# Mutating a nanobody against a VOC family protein

The target is a VOC family protein from Stappiaceae: MTSAIRLRLDTLEIPVSDLQTSRNWYQTVFGVRTSSSDENHCQMAAEENDGPGVKFLLVQTESGQSLGFKNSSTDVDHSFADMEVDDLDGFYAALKDKGIKVPDLEEPKYDWAPKGFALQDPDGNRFGIFSFRKD

The starting nanobody, numbered sequentially like the target: QVQLQESGGGLVQPGGSLRLSCTASESHFRISMNGWYRQISGKERELVARIIVRRGSIDYSDSVKGRFTITRDNTKNTVYLQMNSLKRGDTAVYYCNAGVWISGKAWEIWGQGTQVTVSS

Computed backbone of the complex, before any changes:
């Protein structure tokens, strides 16, 4: 009995309205590339270990649905996934230089709190991007 | 709602030791920081020690370095402050706190405090 059952998040399935637009966005933002595709699907992954640790499966659909939700009790918008980045300011600046729509960065309220922003893909699928402050 | 409860305070001689404990009333989601603060009579509450959970870094105030040690037991939702070589100047109410960060929002949770008195 030397093995354990281990689960690992392998693939996030992402609803998109236009595969080509979203393919370009995901490549620009996350540095992922198409690994396979057909008429209504595009799987994207990093070619090396320094990208996101999961694959994205872009699924073209006519639905207006997107990932993320509003908390009806607090009125807070929640991301469906949060991603840590080593250099938040550098990542943010790179996105702006590439013309990616991003909100204004705000300074954290507390010195222990991470810096971060919400990032939405072309269909409104919501990611949280954050970094803890280095000493 | 989560509440923090301190214990382990009391009266101790100079040079003595105490161990403070801080237990969450229930498991808390997404704690990013645990800390111990103190309020010396007539002064503002000040940082004593803290752990930034995600990076594993630990901060101590200069006045307690080498004498106090903060540790965290994730299995018990408990944070400890080991206080050695206590001095009369360490007399204060000691508060534990936790910092929470979710989706860009941050707030702090505070305990009620426990009195530490260093007196001969």
């Amino acid at each position: 009995m030397t093995s354990a059952i281990r689960l690992r998040l392998d693939t996030l399935e992402i609803p998109v309205s236009d595969l080509q637009t979203s393919r370009n966005w995901y490549q620009t933002v996350f540095g992922v590339r198409t690994s396979s595709s057909d008429e209504n699907h595009c799987q994207m992954a990093a070619e090396e270990n320094d990208g996101p640790g999961v694959k994205f499966l872009l699924v073209q659909t006519e639905s207006g649905q997107s990932l993320g939700f509003k908390n009806s009790s607090t009125d807070v918008d929640h991301s469906f996934a949060d991603m840590e980045v080593d250099d938040l300011d550098g990542f943010y600046a790179a996105l702006k230089d590439k013309g990616i729509k991003v909100p204004d960065l705000e300074e954290p309220k507390y010195d222990w709190a991470p810096k971060g922003f919400a990032l939405q893909d072309p269909d409104g699928n919501r990611f949280g991007i954050f970094s803890f402050r280095k000493d | 709602q989560v509440q923090l409860q301190e214990s382990g305070g009391g009266l101790v001689q100079p040079g003595g030791s105490l161990r403070l404990s801080c237990t969450a009333s229930e498991s808390h989601f997404r704690i990013s920081m645990n800390g111990w603060y103190r309020q010396i009579s007539g002064k503002e509450r000040e940082l004593v020690a803290r752990i930034i959970v995600r990076r594993g870094s630990i901060d101590y105030s200069d006045s307690v370095k080498g004498r106090f040690t903060i540790t965290r037991d994730n299995t018990k939702n408990t944070v400890y402050l080991q206080m050695n070589s206590l001095k009369r100047g360490d007399t204060a109410v000691y508060y534990c706190n936790a910092g929470v960060w979710i989706s860009g929002k941050a707030w702090e949770i505070w305990g009620q405090g426990t009195q530490v008195t260093v007196s001969s």

Every structure and binding outcome here is a computer prediction, with no laboratory measurement behind it.

## CDR2 and CDR3 at the target's loops and strands

Round 1 tries R55Q/G99L, and predicted binding is sharply reduced. In the starting binder, Arg55 in CDR2 grazes the target's Phe132, Arg133 and Lys134, while Gly99 in CDR3 lies just within reach of the target's Trp112. The mutant has no reliable placement, so there are no new contacts to read. Leucine may not fit where glycine had no side chain, but either mutation could be responsible.

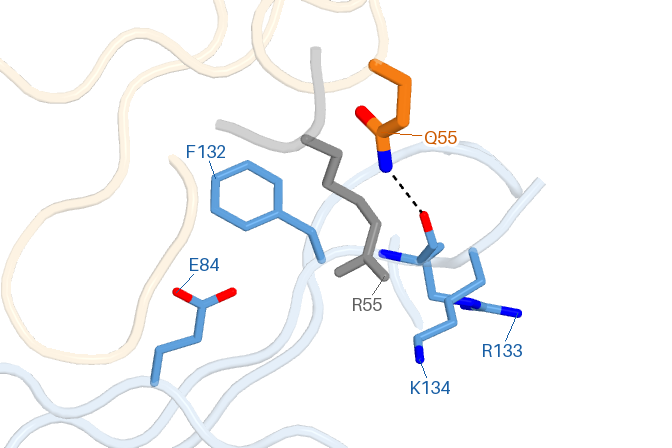
R55Q beside the target's Glu84, Phe132, Arg133 and Lys134, with the old side chain gray, the new one orange and target residues blue. In every panel, a dashed line is a polar contact in that particular model; the discussion ignores those that don't recur across predictions.

Round 2, R50S/S57N/S103A, underperforms badly in silico. The binder's Arg50 forms a salt bridge with the target's Asp111, its Ser103 hydrogen-bonds to the target's His78, and its Ser57 has no lasting partner. The model cannot dock the mutant with confidence. Serine cannot replace the charge at 50, and alanine lacks the hydroxyl at 103, so both losses are plausible causes.

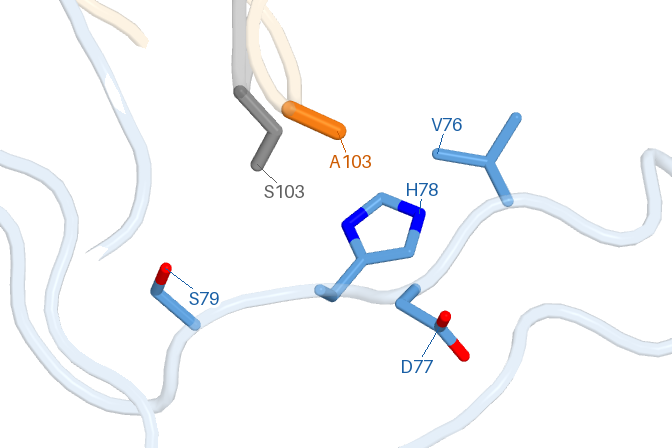
S103A with the target's Val76, Asp77, His78 and Ser79.

With R54K/G99V/S103T in round 3, predicted binding falls steeply. The binder's Arg54 pairs with the target's Glu84 and rests against its Phe132. Lysine keeps the charge but lacks arginine's flat guanidinium group, while valine at 99 and threonine at 103 add branching near the backbone. No dependable complex emerges to tell these effects apart.

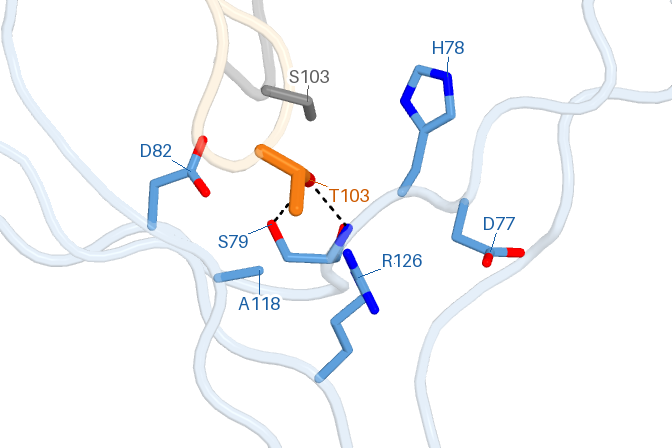
S103T with the target's Asp77, His78, Ser79, Asp82, Ala118 and Arg126.

Round 4 brings R55Q/S57R/G104L, which outperforms the starting design in silico. The binder's Gln55 lies against the target's Phe132 and hydrogen-bonds to the backbone of its Arg133, while the new Arg57 only brushes the target's Arg133 and Asp135. Where the binder's Gly104 made no steady contact, leucine covers the target's Gly116, Phe117, Ala118 and Gly128.

A neutral amide probably suits the positively charged stretch around the target's Arg133, and leucine can bury a strand surface rich in small residues, though neither effect is isolated. Finding R55Q here also shifts suspicion for round 1 toward G99L. All three mutations carry forward as the running best.

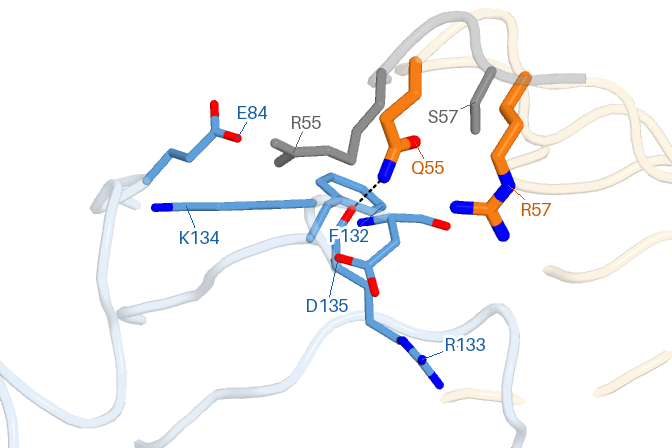
R55Q and S57R with the target's Glu84, Phe132, Arg133, Lys134 and Asp135.

## The rim of the interface and the CDR3 tip

Round 5 tests R30K/R57P and leaves predicted binding essentially unchanged. The binder's Arg30, salt-bridged to the target's Asp82 at the start, now only skims it, and its Arg57 is similarly peripheral. Neither replacement holds a contact. Elsewhere, the binder's Trp101 reaches the target's Phe132, while Leu104 loses the target's Ala118 and Glu108 loses its Trp112. Both arginines look dispensable, but the running best stays.

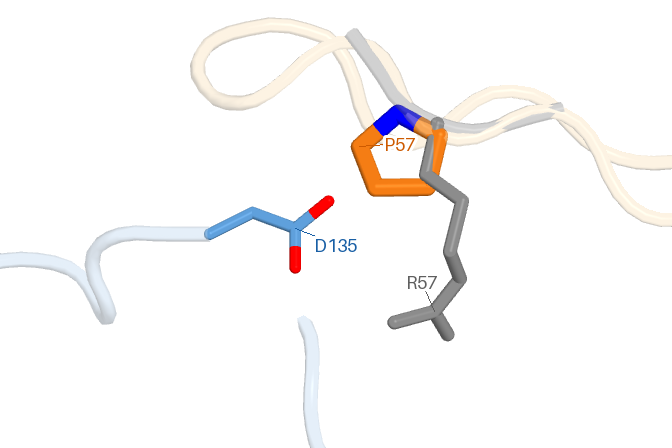
R57P near the target's Asp135, with the old binder laid onto the new pose.

For G99R/S103P/L104R in round 6, predicted binding is greatly reduced. The mutant finds no trustworthy position on the target. Arginine crowds the binder's former Gly99 site, proline removes the hydroxyl that bonded to the target's His78, and a second arginine puts charge on the nonpolar patch around the target's Phe117. Any of these could be enough.

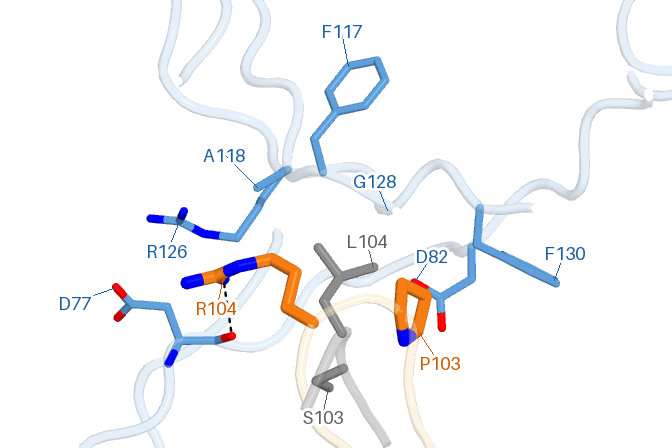
L104R and S103P with the target's Asp77, Asp82, Phe117, Ala118, Arg126, Gly128 and Phe130.

Round 7, S103Q/E108I, performs about as well as the running best in silico and is not kept. The binder's Gln103 trades serine's hydrogen bond to the target's His78 for bonds to its Ser79, and leans on its Val76 and His78. Isoleucine at binder position 108 still sits against the target's Tyr110 and Trp112, without glutamate's hydrogen bond to the latter. Both positions seem to allow some substitution when the packing survives.

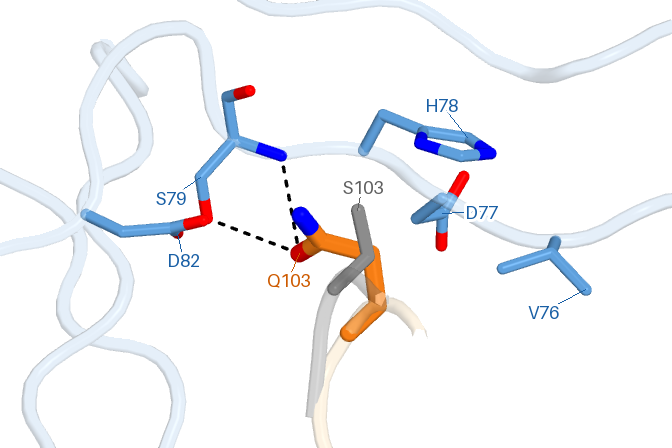
S103Q with the target's Val76, Asp77, His78, Ser79 and Asp82.

## Around the target's Tyr110, Asp111 and Trp112

In round 8, S103Y/A106Q/E108W underperforms by a wide margin in silico. The binder's Tyr103 meets the target's Val76 and His78 but loses serine's hydrogen bond. Ala106 had nestled against the target's Tyr110 and Trp112; glutamine spreads further, to its Pro108, Lys109 and Ala113, and bonds to the backbone there. The binder's Trp108 keeps both aromatic partners and hydrogen-bonds to Tyr110.

These added contacts do not explain the drop. One possibility is that the larger side chains strain the fit of CDR3.

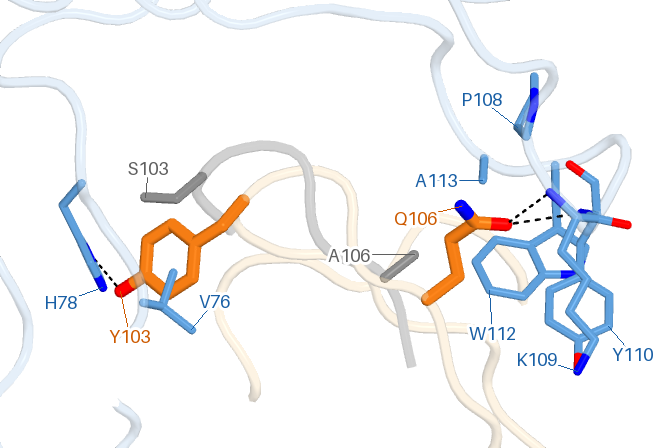
A106Q and S103Y with the target's Val76, His78, Pro108, Lys109, Tyr110, Trp112 and Ala113.

Round 9 makes R50L/E108A, and predicted binding is reduced. The binder's Leu50 forfeits the salt bridge to the target's Asp111 and finds nothing in its place. Its Ala108 still touches the target's Tyr110 but no longer reaches Trp112. Because round 7 tolerated the loss of glutamate at 108, the missing salt bridge or the thinner packing seems the likelier cause.

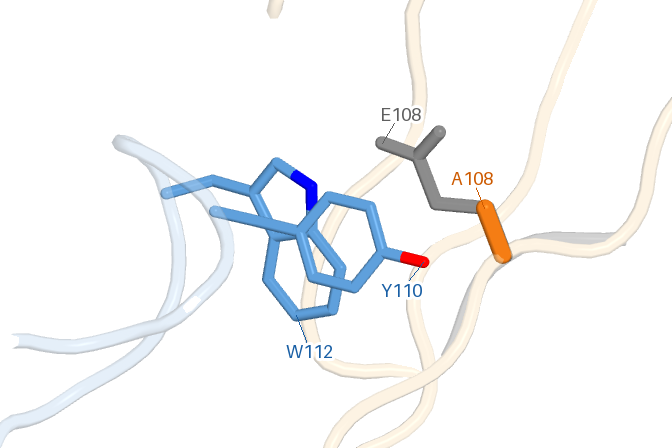
E108A with the target's Tyr110 and Trp112.

R57N/A106I, in round 10, underperforms the running best in silico. Asparagine gives up the faint contacts of the binder's Arg57, a loss that seemed harmless in round 5. The binder's Ile106 keeps the target's Tyr110 and Trp112 and adds its Ala113, but the binder's Glu108 comes away from Trp112. Extra bulk at 106 may disturb how the loop sits.

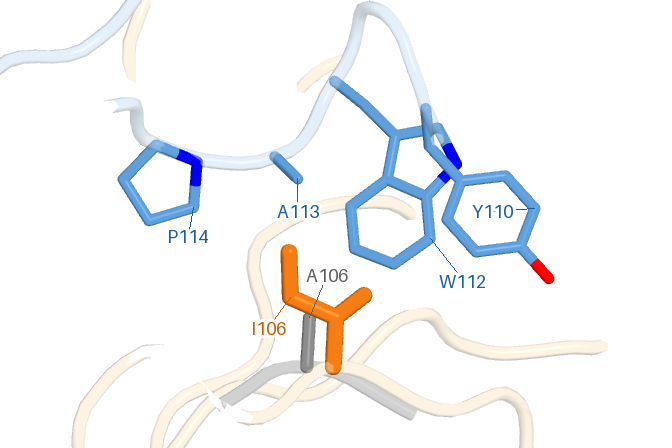
A106I with the target's Tyr110, Trp112, Ala113 and Pro114.

Round 11 introduces I52E/W107M, and predicted binding drops heavily. The binder's Ile52 had rested on the target's Trp112; glutamate leaves that ring and sits at the edge of the target's Asp111, where like charges probably repel. Methionine at binder position 107 keeps a light touch on Trp112 but loses tryptophan's on Tyr110. Other contacts reshuffle too: the binder's Asn34 and Trp101 meet Trp112 as Met33 leaves it, and Ser103 loses its bond to the target's His78.

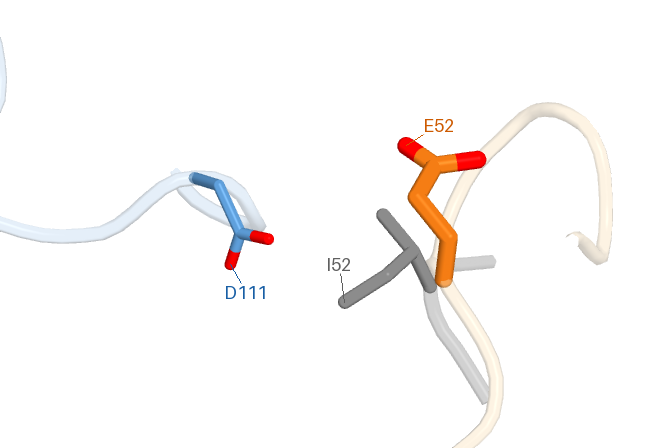
I52E near the target's Asp111, with the old binder laid onto the new pose.

## Along the CDR3 loop

After V100I/I102R in round 12, predicted binding holds roughly level. The binder's Ile100 grazes the target's Trp112 as valine did, and its Arg102 drops isoleucine's slight contact with the target's His78. Neither position appears to bear much load, and the running best is retained.

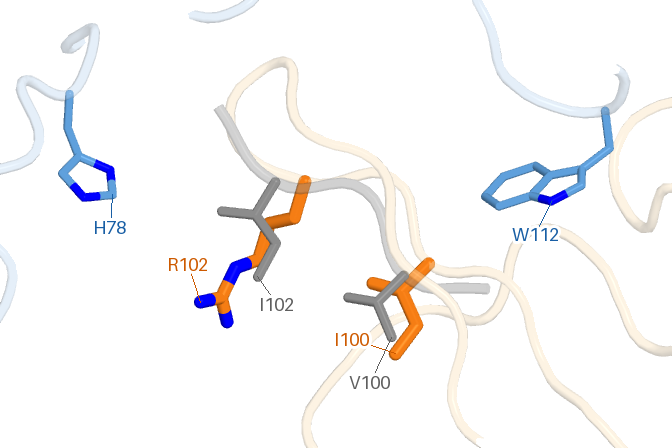
V100I and I102R with the target's His78 and Trp112.

Round 13 pairs S103Q/A106F and substantially underperforms in silico. The binder's Gln103 lies on the target's Val76 and His78, this time without hydrogen bonds. Its Phe106 contacts the target's Tyr110, Ala113 and Pro114 but loses alanine's contact with Trp112, and the binder's Glu108 lets go of that ring too. A new salt bridge from the binder's Arg57 to the target's Asp111 does not make up the difference. Since round 7 tolerated Gln103, the bulky phenylalanine is the main suspect.

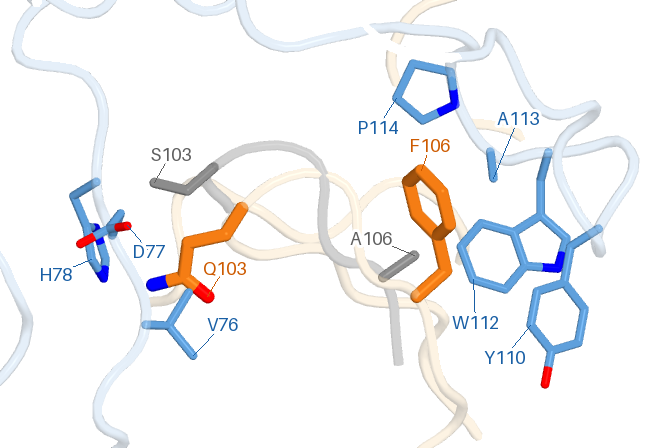
A106F and S103Q with the target's Val76, Asp77, His78, Tyr110, Trp112, Ala113 and Pro114.

Round 14 combines G99L/I102A/L104R, and predicted binding is far weaker. No credible docking remains to inspect. Alanine replaces a residue that hardly reached the target's His78, so the better suspects are the added bulk at binder position 99 and the charge at 104, facing the target's nonpolar strands. Every tested replacement of Gly99 has left the pose uncertain, although always alongside other mutations.

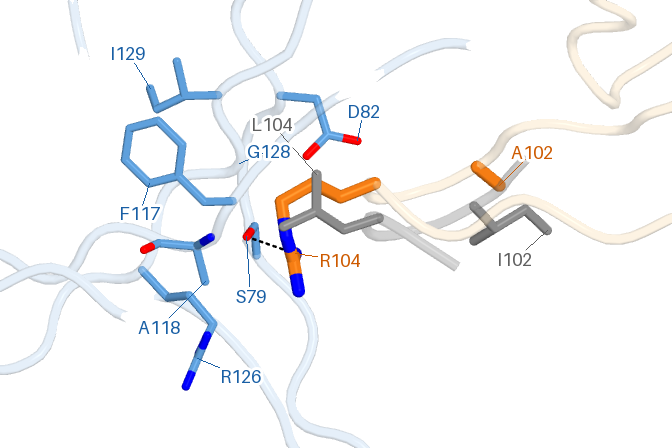
L104R and I102A with the target's Ser79, Asp82, Phe117, Ala118, Arg126, Gly128 and Ile129.

## CDR1 and CDR2 near the target's Trp112

With S32V/W107Y in round 15, predicted binding is improved. The binder's Ser32 in CDR1 touched the target's Trp112, and valine contacts both that ring and the target's Phe132. The binder's Tyr107 stays as loosely engaged with the target's Tyr110 and Trp112 as tryptophan was, while Leu104 slips off the target's Gly116. A small hydrophobic side chain between aromatic rings is a plausible source of the gain, though position 107 may contribute. This becomes the running best.

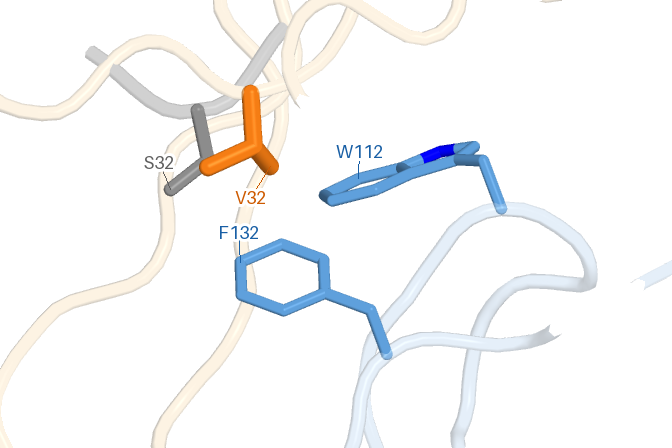
S32V with the target's Trp112 and Phe132.

Round 16, R50P/I52A, falls far behind the running best in silico. Proline removes the binder's salt bridge to the target's Asp111, and alanine loses what is by now a light contact between the binder's Ile52 and the target's Trp112. The binder shifts, pulling Val32 from the target's Phe132, Met33 from its Trp112 and Arg54 from its Glu84. Proline may also distort the strand leading into CDR2, so the lost charge need not be the whole story.

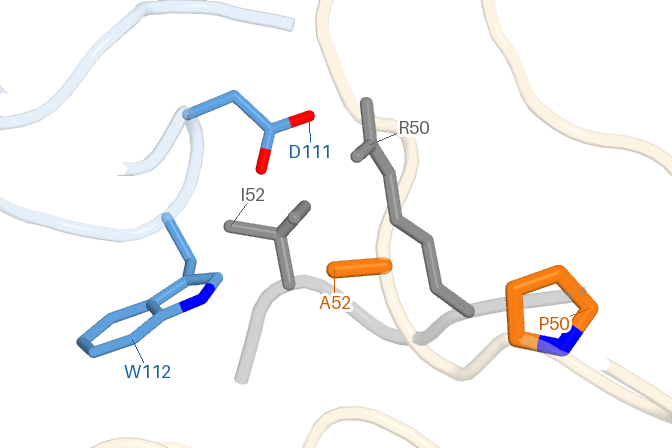
R50P and I52A with the target's Asp111 and Trp112.

In round 17, I52L/K105R outperforms the running best in silico. The binder's Leu52 skims the target's Trp112 much as isoleucine did. Its Arg105 just reaches the target's Val76, where lysine no longer held a steady contact. Such small differences do not account for the improvement. Both mutations preserve the character of the side chain, and both carry forward.

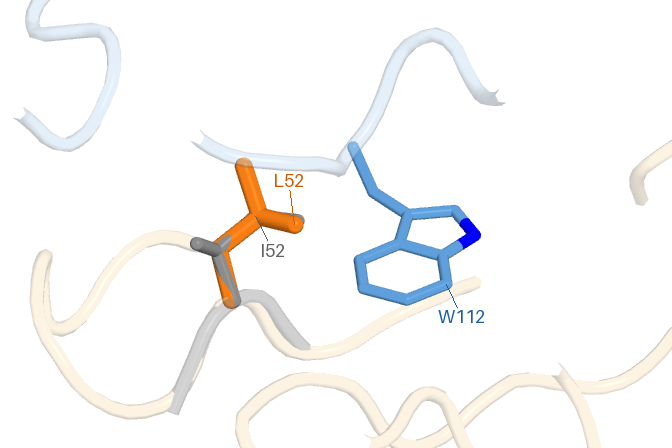
I52L with the target's Trp112.

Round 18 tries H28F/V53I, with no appreciable change in predicted binding. Neither binder position, 28 in CDR1 or 53 in CDR2, has a steady target contact before or after, which probably explains the indifference. The mutations are not kept.

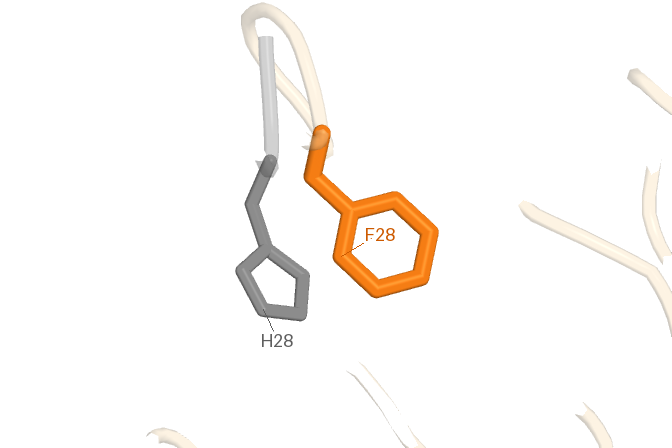
H28F, with no target residue close enough to be drawn.

## What the target wants from a binder

The best design overall comes from round 17 and carries S32V/I52L/R55Q/S57R/G104L/K105R/W107Y. Its modelled interface is confident, and it far outperforms the starting nanobody in silico.

Its sequence: QVQLQESGGGLVQPGGSLRLSCTASESHFRIVMNGWYRQISGKERELVARILVRQGRIDYSDSVKGRFTITRDNTKNTVYLQMNSLKRGDTAVYYCNAGVWISLRAYEIWGQGTQVTVSS

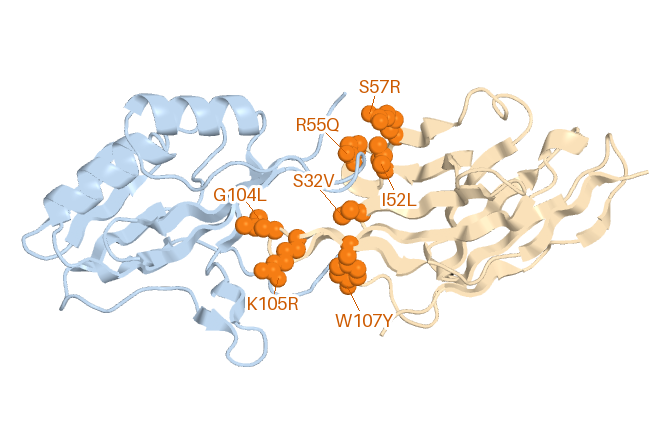
The final complex, with the target pale blue, the binder pale orange and side chains that differ from the start as orange spheres.

The predictions favor a binder that gathers around the target's Trp112. The binder's Val32 and Met33 supply hydrophobic packing, with Val32 also reaching the target's Phe132. Position 106 does best as alanine, and 108 seems to need enough length to reach both Tyr110 and Trp112 on the target, as glutamate and isoleucine do. A leucine-sized aliphatic residue suits binder position 52.

On the target's strands, the favored design lays Leu104 over Phe117, Ala118, Gly128 and Phe130. Its Trp101, never mutated here, covers the target's Pro114 and Phe130. The polar contacts pair the binder's Arg50 with the target's Asp111, Arg54 with Glu84, and Gln55 with the backbone of Arg133. The binder's Ser103 bonds to the target's His78, and glutamine can be tolerated in its place.

The predictions argue against replacing the binder's Gly99 or Arg50, enlarging Ala106, putting an acid at 52 or placing arginine at 104. Each of these lessons is inferred from combined mutations. Binder positions 28, 30, 53, 57, 100 and 102 look more forgiving, while extra contacts alone are no guarantee of better predicted binding.